# Redesigning a minibinder against a YrbI-family phosphatase

The surface we are covering is the exposed edge of a β-strand, together with the helices and loops on either side. It belongs to a bacterial 3-deoxy-D-manno-octulosonate 8-phosphate phosphatase of the YrbI family. All the structures and binding effects we discuss are computed, and none is measured.

Here is the target: MKQIDMILTDIDGVWTDGGLYFSQTEESMKRFSVYDGWGIRYCRNLNIPVGIITAEDLPMASLIGKKFKTPYIFTAVSDKLETGKTLAEQLNISMERVAYIGDDLNDLPLLRAVGFSGCPTNAPIWVKREVDYVCQTQGGYGAFREFVEHILQDRKDFQHLIEIYAQKGRYVQ

And here is our 70-residue starting binder: MRYSVLARRSGGRATVFLRRRDPESGTTIIRQITEPVPTAGRDKVYEIELPAGISLERAIELAREVAREL

Here is the predicted structure of the unmutated complex.
Amino acid sequence: MKQIDMILTDIDGVWTDGGLYFSQTEESMKRFSVYDGWGIRYCRNLNIPVGIITAEDLPMASLIGKKFKTPYIFTAVSDKLETGKTLAEQLNISMERVAYIGDDLNDLPLLRAVGFSGCPTNAPIWVKREVDYVCQTQGGYGAFREFVEHILQDRKDFQHLIEIYAQKGRYVQ
Amino acid sequence: MRYSVLARRSGGRATVFLRRRDPESGTTIIRQITEPVPTAGRDKVYEIELPAGISLERAIELAREVAREL
């Protein structure tokens, strides 16, 4: 597997379980798992840019950025492939060195174009048949983290990072 | 608040985004402004920084003007 230099991710159905939570006036809440925050932390420590891509005009984008420190968030996206290419070109990264995790049919053009693709276990069969890696974890329960860990697992710098976190977690008061 | 317009021509298609960086989190938030449309121009990606202090609505308007010229 070629080295991955950038990781892109959908949000609904990947960082969430696909649940929608409406008030009387708008969709007002999303449920995220803290496990996926570790995926961002790994990438940040290894200088791997991460981009969230959503079709929603996402009012909470600033809160997500503040909470998880996600480097890039693309909103109101109608064409995920063109968006993924745009970020890759801006960062001078070949699409062969991009990974993407998505969960539904509108993700397929980007899933097909990246060098490594994945989906959570809750994705439809039509998506699962197309990706390089089907996560064991459901969206909203750490599927993004699993995808990141799978991509990074054989890297010595990642293995050292895991050791540092395990030791620091024992030493931190 | 500071916006910039990110304009892209690639693979015969043109798209415009509105970009801003949150200085507190360091997150770059990028909103798609136009649908990708056919273009005959050479591939190019560029960014135009907008004046500080303009409204989101004015920034979107300026981004759409860039798209018409792209």

The binder's third strand pairs with the target's edge around I73 and T75, while its first two strands reach the target helix bearing T83 and T86. Mutations are always in the binder, and we compare each mutant with the incumbent, the best design so far.

## R31→V

With R31→V, predicted binding is far weaker. This third-strand arginine forms a salt bridge with the target's D57, which valine cannot do. Losing that charge pair is a plausible cause, though the mutant yields no reliable complex to inspect.

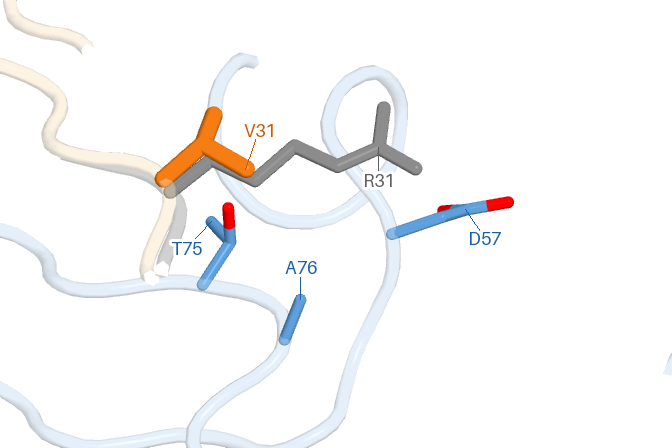
R31→V beside target D57, T75 and A76, with the old side chain gray, the new one orange and target residues blue. Dashes in these pictures mark polar contacts in a single prediction; some don't hold up in repeat predictions, and the text doesn't count them.

## E35→K

E35→K leaves computed binding essentially unchanged. The loop glutamate hydrogen-bonds to the target's S78, whereas lysine only brushes it; elsewhere, binder L6 gains contact with target Q90. That hydrogen bond seems dispensable, and we keep the incumbent.

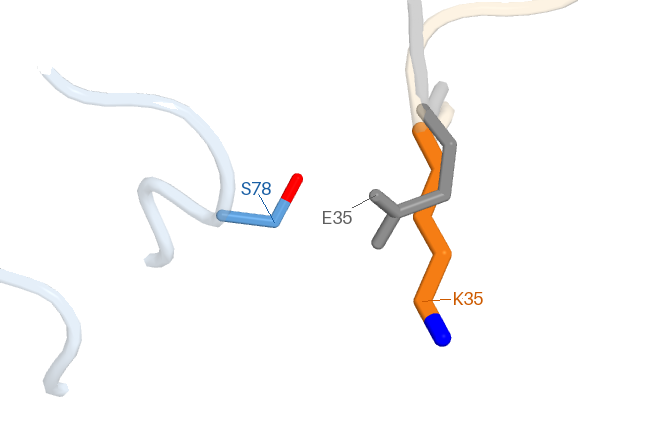
E35→K near target S78.

## R31→H

R31→H comes out behind in the prediction. Histidine lies against target L58 and A76 and hydrogen-bonds to T75, but the bridge to D57 is gone. Binder T27 and L56 pick up contacts, while I29 loses target S62. These gains apparently cannot replace a long, positively charged side chain.

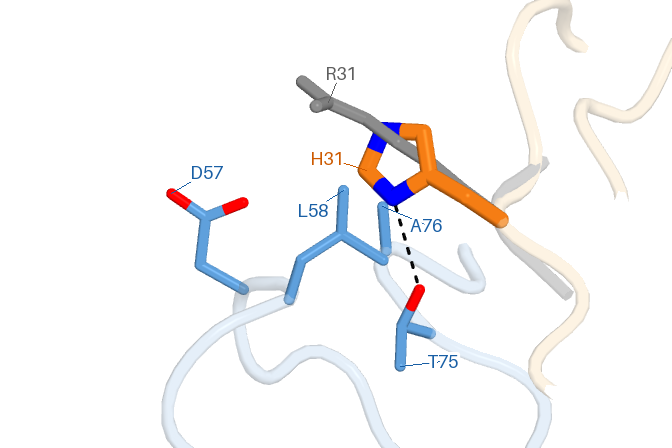
R31→H with target D57, L58, T75 and A76.

## R19→T + Q32→L

Under R19→T + Q32→L, the modelled interface deteriorates sharply, and no dependable placement emerges. Binder R19, on the second strand, only grazes target Q90. Q32, on the third, pairs its backbone with target T75, touches V77 and hydrogen-bonds to S78. Leucine has no polar side-chain group, making Q32→L the likelier culprit, but we cannot separate the mutations.

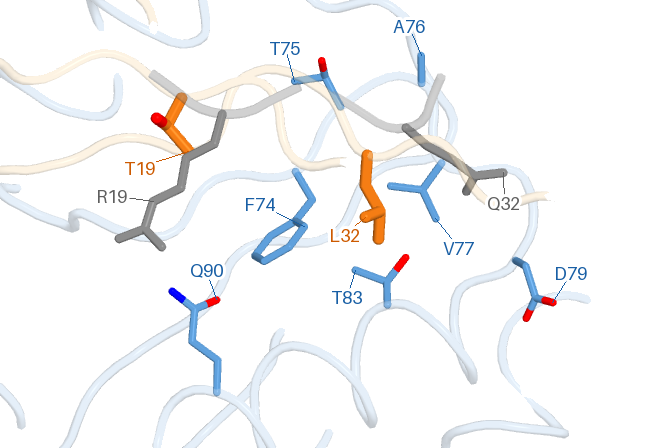
R19→T + Q32→L among target F74, T75, A76, V77, D79, T83 and Q90.

## R8→Y + G26→R

Computed binding goes down steeply for R8→Y + G26→R, leaving the binder's position uncertain. From the first strand, R8 bridges target E82 and E89 and hydrogen-bonds to T86; tyrosine lacks the charge for those bridges. Binder G26 just skims target P71, and arginine there might crowd the third strand's start. Either change could be responsible.

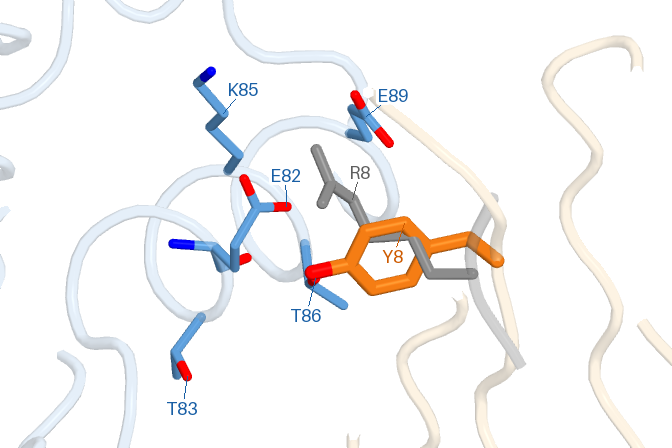
R8→Y laid onto the earlier design's pose, with target E82, T83, K85, T86 and E89.

## V45→L

For V45→L, predicted binding is stronger. This fourth-strand valine hardly reaches target E89, but leucine rests against both E89 and Q90. Even polar residues have hydrocarbon stems, and covering them probably outweighs the hydrogen bond lost between binder R8 and target T86. This mutant becomes the incumbent.

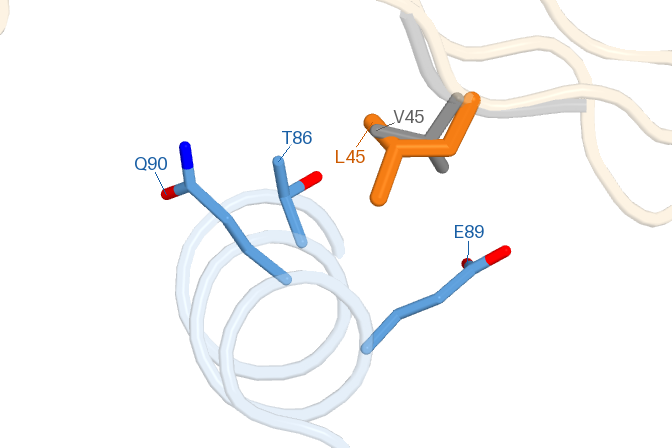
V45→L facing target T86, E89 and Q90.

## I29→V

I29→V makes predicted binding weaker. From the third strand, isoleucine covers target A61 and S62, while valine, one carbon smaller, retains only A61. The extra reach seems to matter against this helix, so I29 stays.

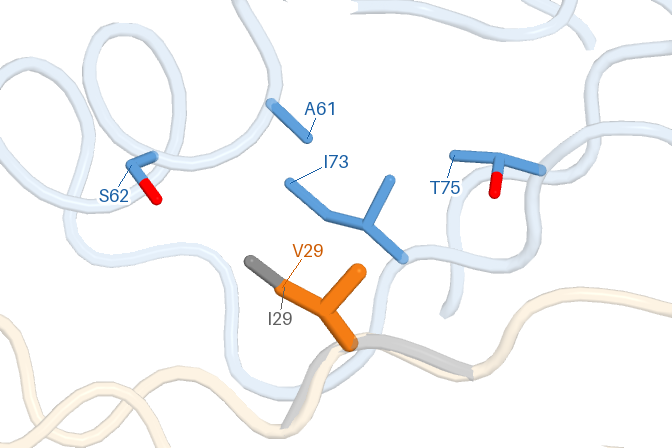
I29→V with target A61, S62, I73 and T75.

## F17→S

F17→S falls far behind in the prediction. The second-strand phenylalanine nestles against target F74, T83 and T86, between strand and helix. We get no trustworthy complex with serine, presumably because such a small, polar side chain leaves that space unfilled.

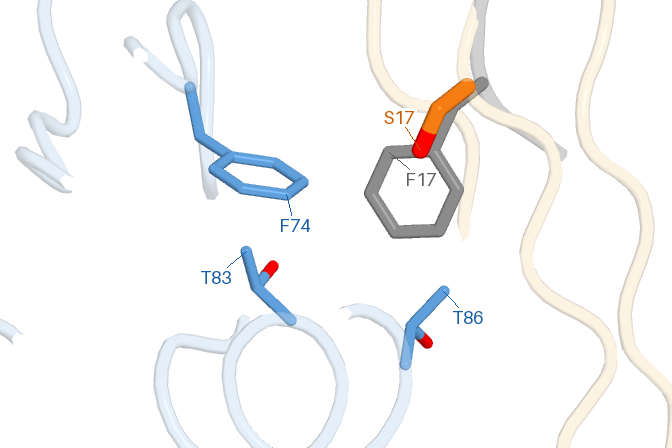
F17→S laid onto the earlier design's pose, with target F74, T83 and T86.

## T27→E

The modelled interface deteriorates badly with T27→E. This third-strand threonine fits against target G65 and I73 and hydrogen-bonds to the backbone of T70. Glutamate makes only glancing contact with the nearby helix.

The neighbours suffer too: binder E24 loses its salt bridge to target K66, S25 loses contact with that lysine, and T28 no longer pairs with target P71. New hydrogen bonds from binder R19 and E47 to target Q90 do not compensate. A long, charged side chain probably pries this corner open.

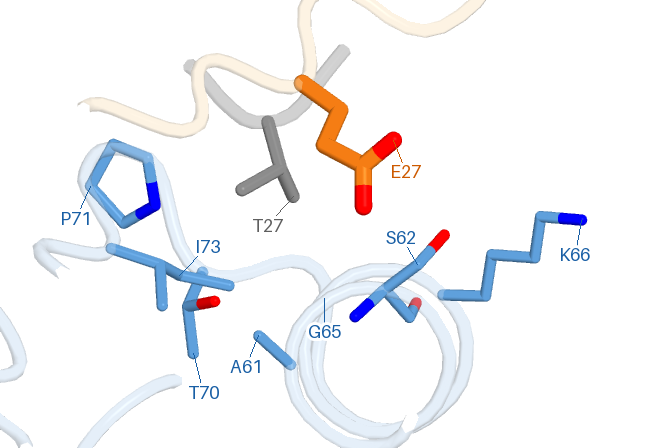
T27→E amid target A61, S62, G65, K66, T70, P71 and I73.

## F17→Y + I30→F

With F17→Y + I30→F, computed binding goes up. Tyrosine preserves the ring's contacts with target F74, T83 and T86, and adds a hydrogen bond to T83. F30 keeps the third strand paired with target I73 and T75, still touches F74, and gains a backbone hydrogen bond to T75. Binder R8 also bonds to the backbone of target E82.

Adding polar contacts while preserving the packing may explain the gain, though neither mutation can claim it alone. We carry both into the new incumbent.

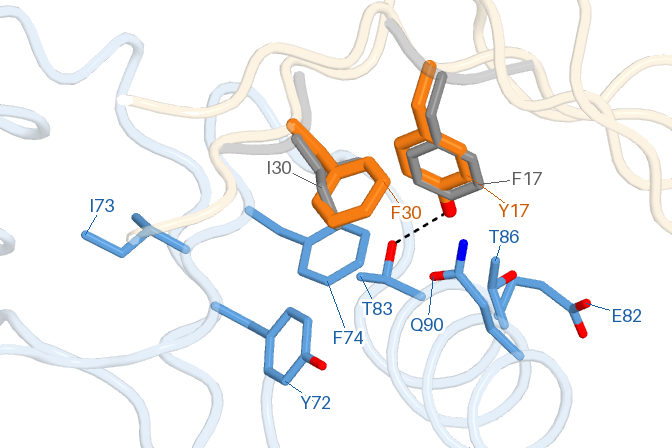
F17→Y + I30→F with target Y72, I73, F74, E82, T83, T86 and Q90.

## D22→S

D22→S comes out level in the prediction. The second-strand aspartate has only faint contact with target S62 and K66, and serine makes none that persists. Binder S25 also slips off K66, suggesting that this fringe contributes little. The incumbent stands.

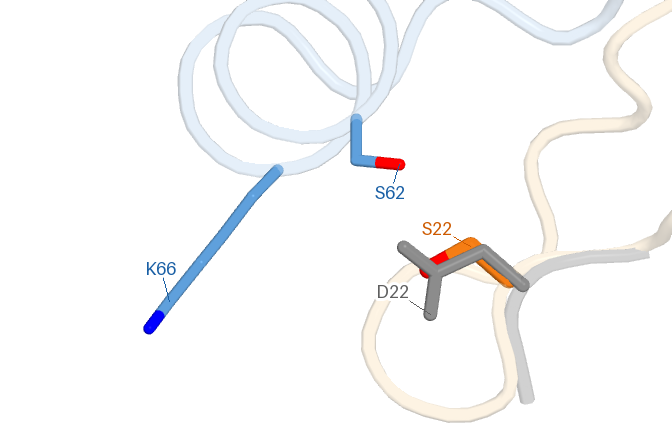
D22→S near target S62 and K66.

## F30→P + E47→P

Predicted binding is much weaker for F30→P + E47→P, with no convincing docked arrangement. Binder F30 pairs with target I73 and T75, while fourth-strand E47 scarcely meets target Q90. Proline lacks a backbone NH and fits poorly within strands, so it could spoil the pairing, the binder's own sheet, or both.

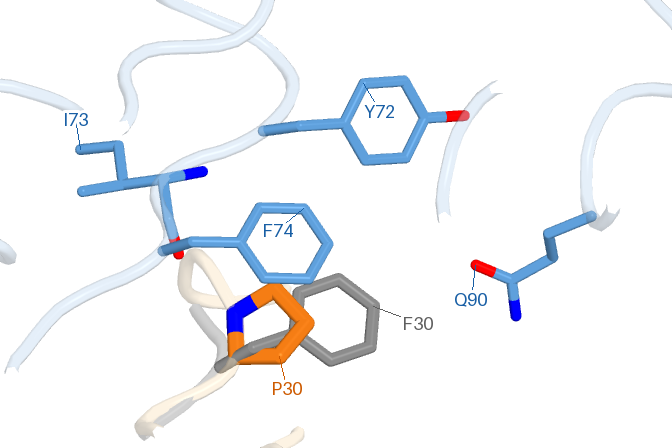
F30→P laid onto the earlier design's pose, with target Y72, I73, F74 and Q90.

## R31→N + L45→I

Computed binding goes down with R31→N + L45→I. Asparagine trades the salt bridge to target D57 for a hydrogen bond to T75, much as histidine does. Isoleucine keeps target Q90 but, like valine, branches near the backbone and falls short of E89. Both losses echo earlier mutants, and we cannot apportion the blame.

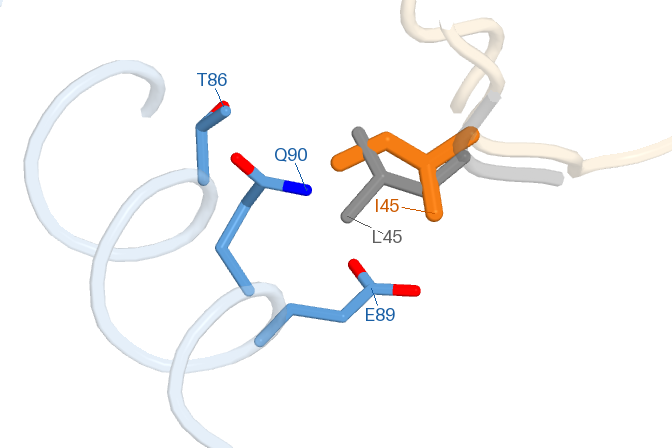
L45→I facing target T86, E89 and Q90.

## E24→D

E24→D makes no appreciable difference to predicted binding. The loop glutamate forms a salt bridge with target K66, and the shorter aspartate holds no lasting contact. Exposure to water may make that bridge worth little. We retain E24.

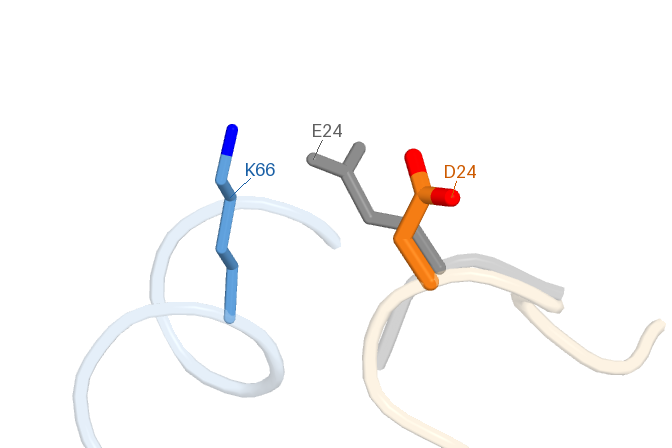
E24→D near target K66.

## F30→L

After F30→L, the modelled interface is about as good as before. Leucine maintains the pairing with target I73 and T75 and the contact with F74, losing only the additional backbone bond to T75. An aromatic ring therefore seems unnecessary here, and the incumbent stays.

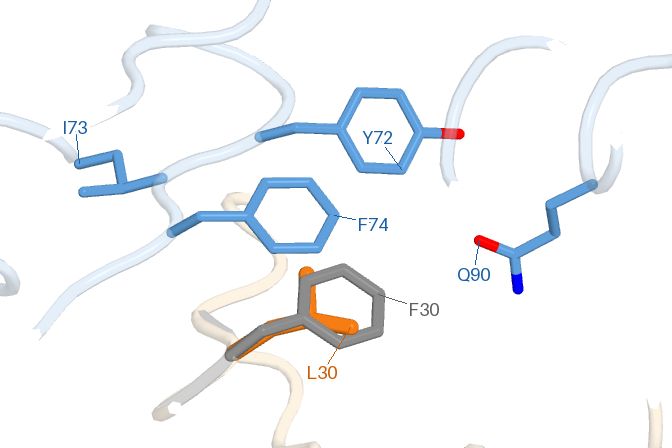
F30→L with target Y72, I73, F74 and Q90.

## What this target wants

The best design carries F17→Y + I30→F + V45→L. It comes out ahead of the start in the prediction, with a confidently modelled interface.

Its sequence is: MRYSVLARRSGGRATVYLRRRDPESGTTIFRQITEPVPTAGRDKLYEIELPAGISLERAIELAREVAREL

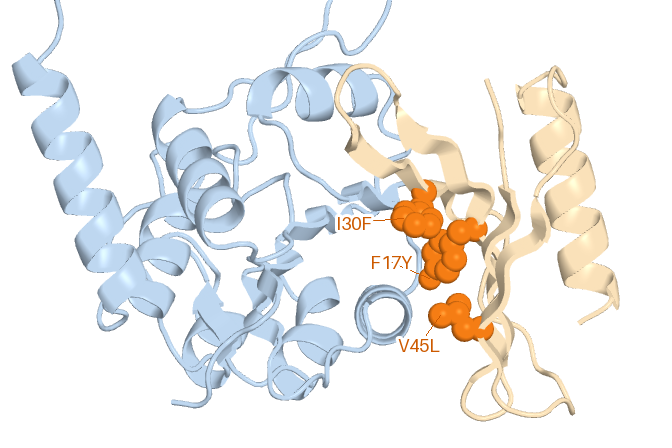
The whole final complex, with the target pale blue, the binder pale orange and side chains that differ from the start as orange spheres.

The predictions favor an unbroken binder strand, paired through positions 28, 30 and 32 with target P71, I73 and T75. Along it, they prefer compact threonine at 27, isoleucine at 29 to span target A61 and S62, and arginine at 31 for target D57. Position 30 accepts phenylalanine or leucine against target F74.

Toward the helix bearing T83, they favor an aromatic ring at binder position 17, tyrosine in our best design, and leucine at 45 to reach target E89 and Q90. Binder R8, facing target E82 and E89, and Q32, facing S78, look worth keeping, although that evidence comes from double mutants.

Binder positions 22, 24 and 35 tolerate the substitutions tried. What the predictions discourage is placing proline in the strands, putting glutamate at 27, shrinking 17 or 29, and giving up the positive charge at 31.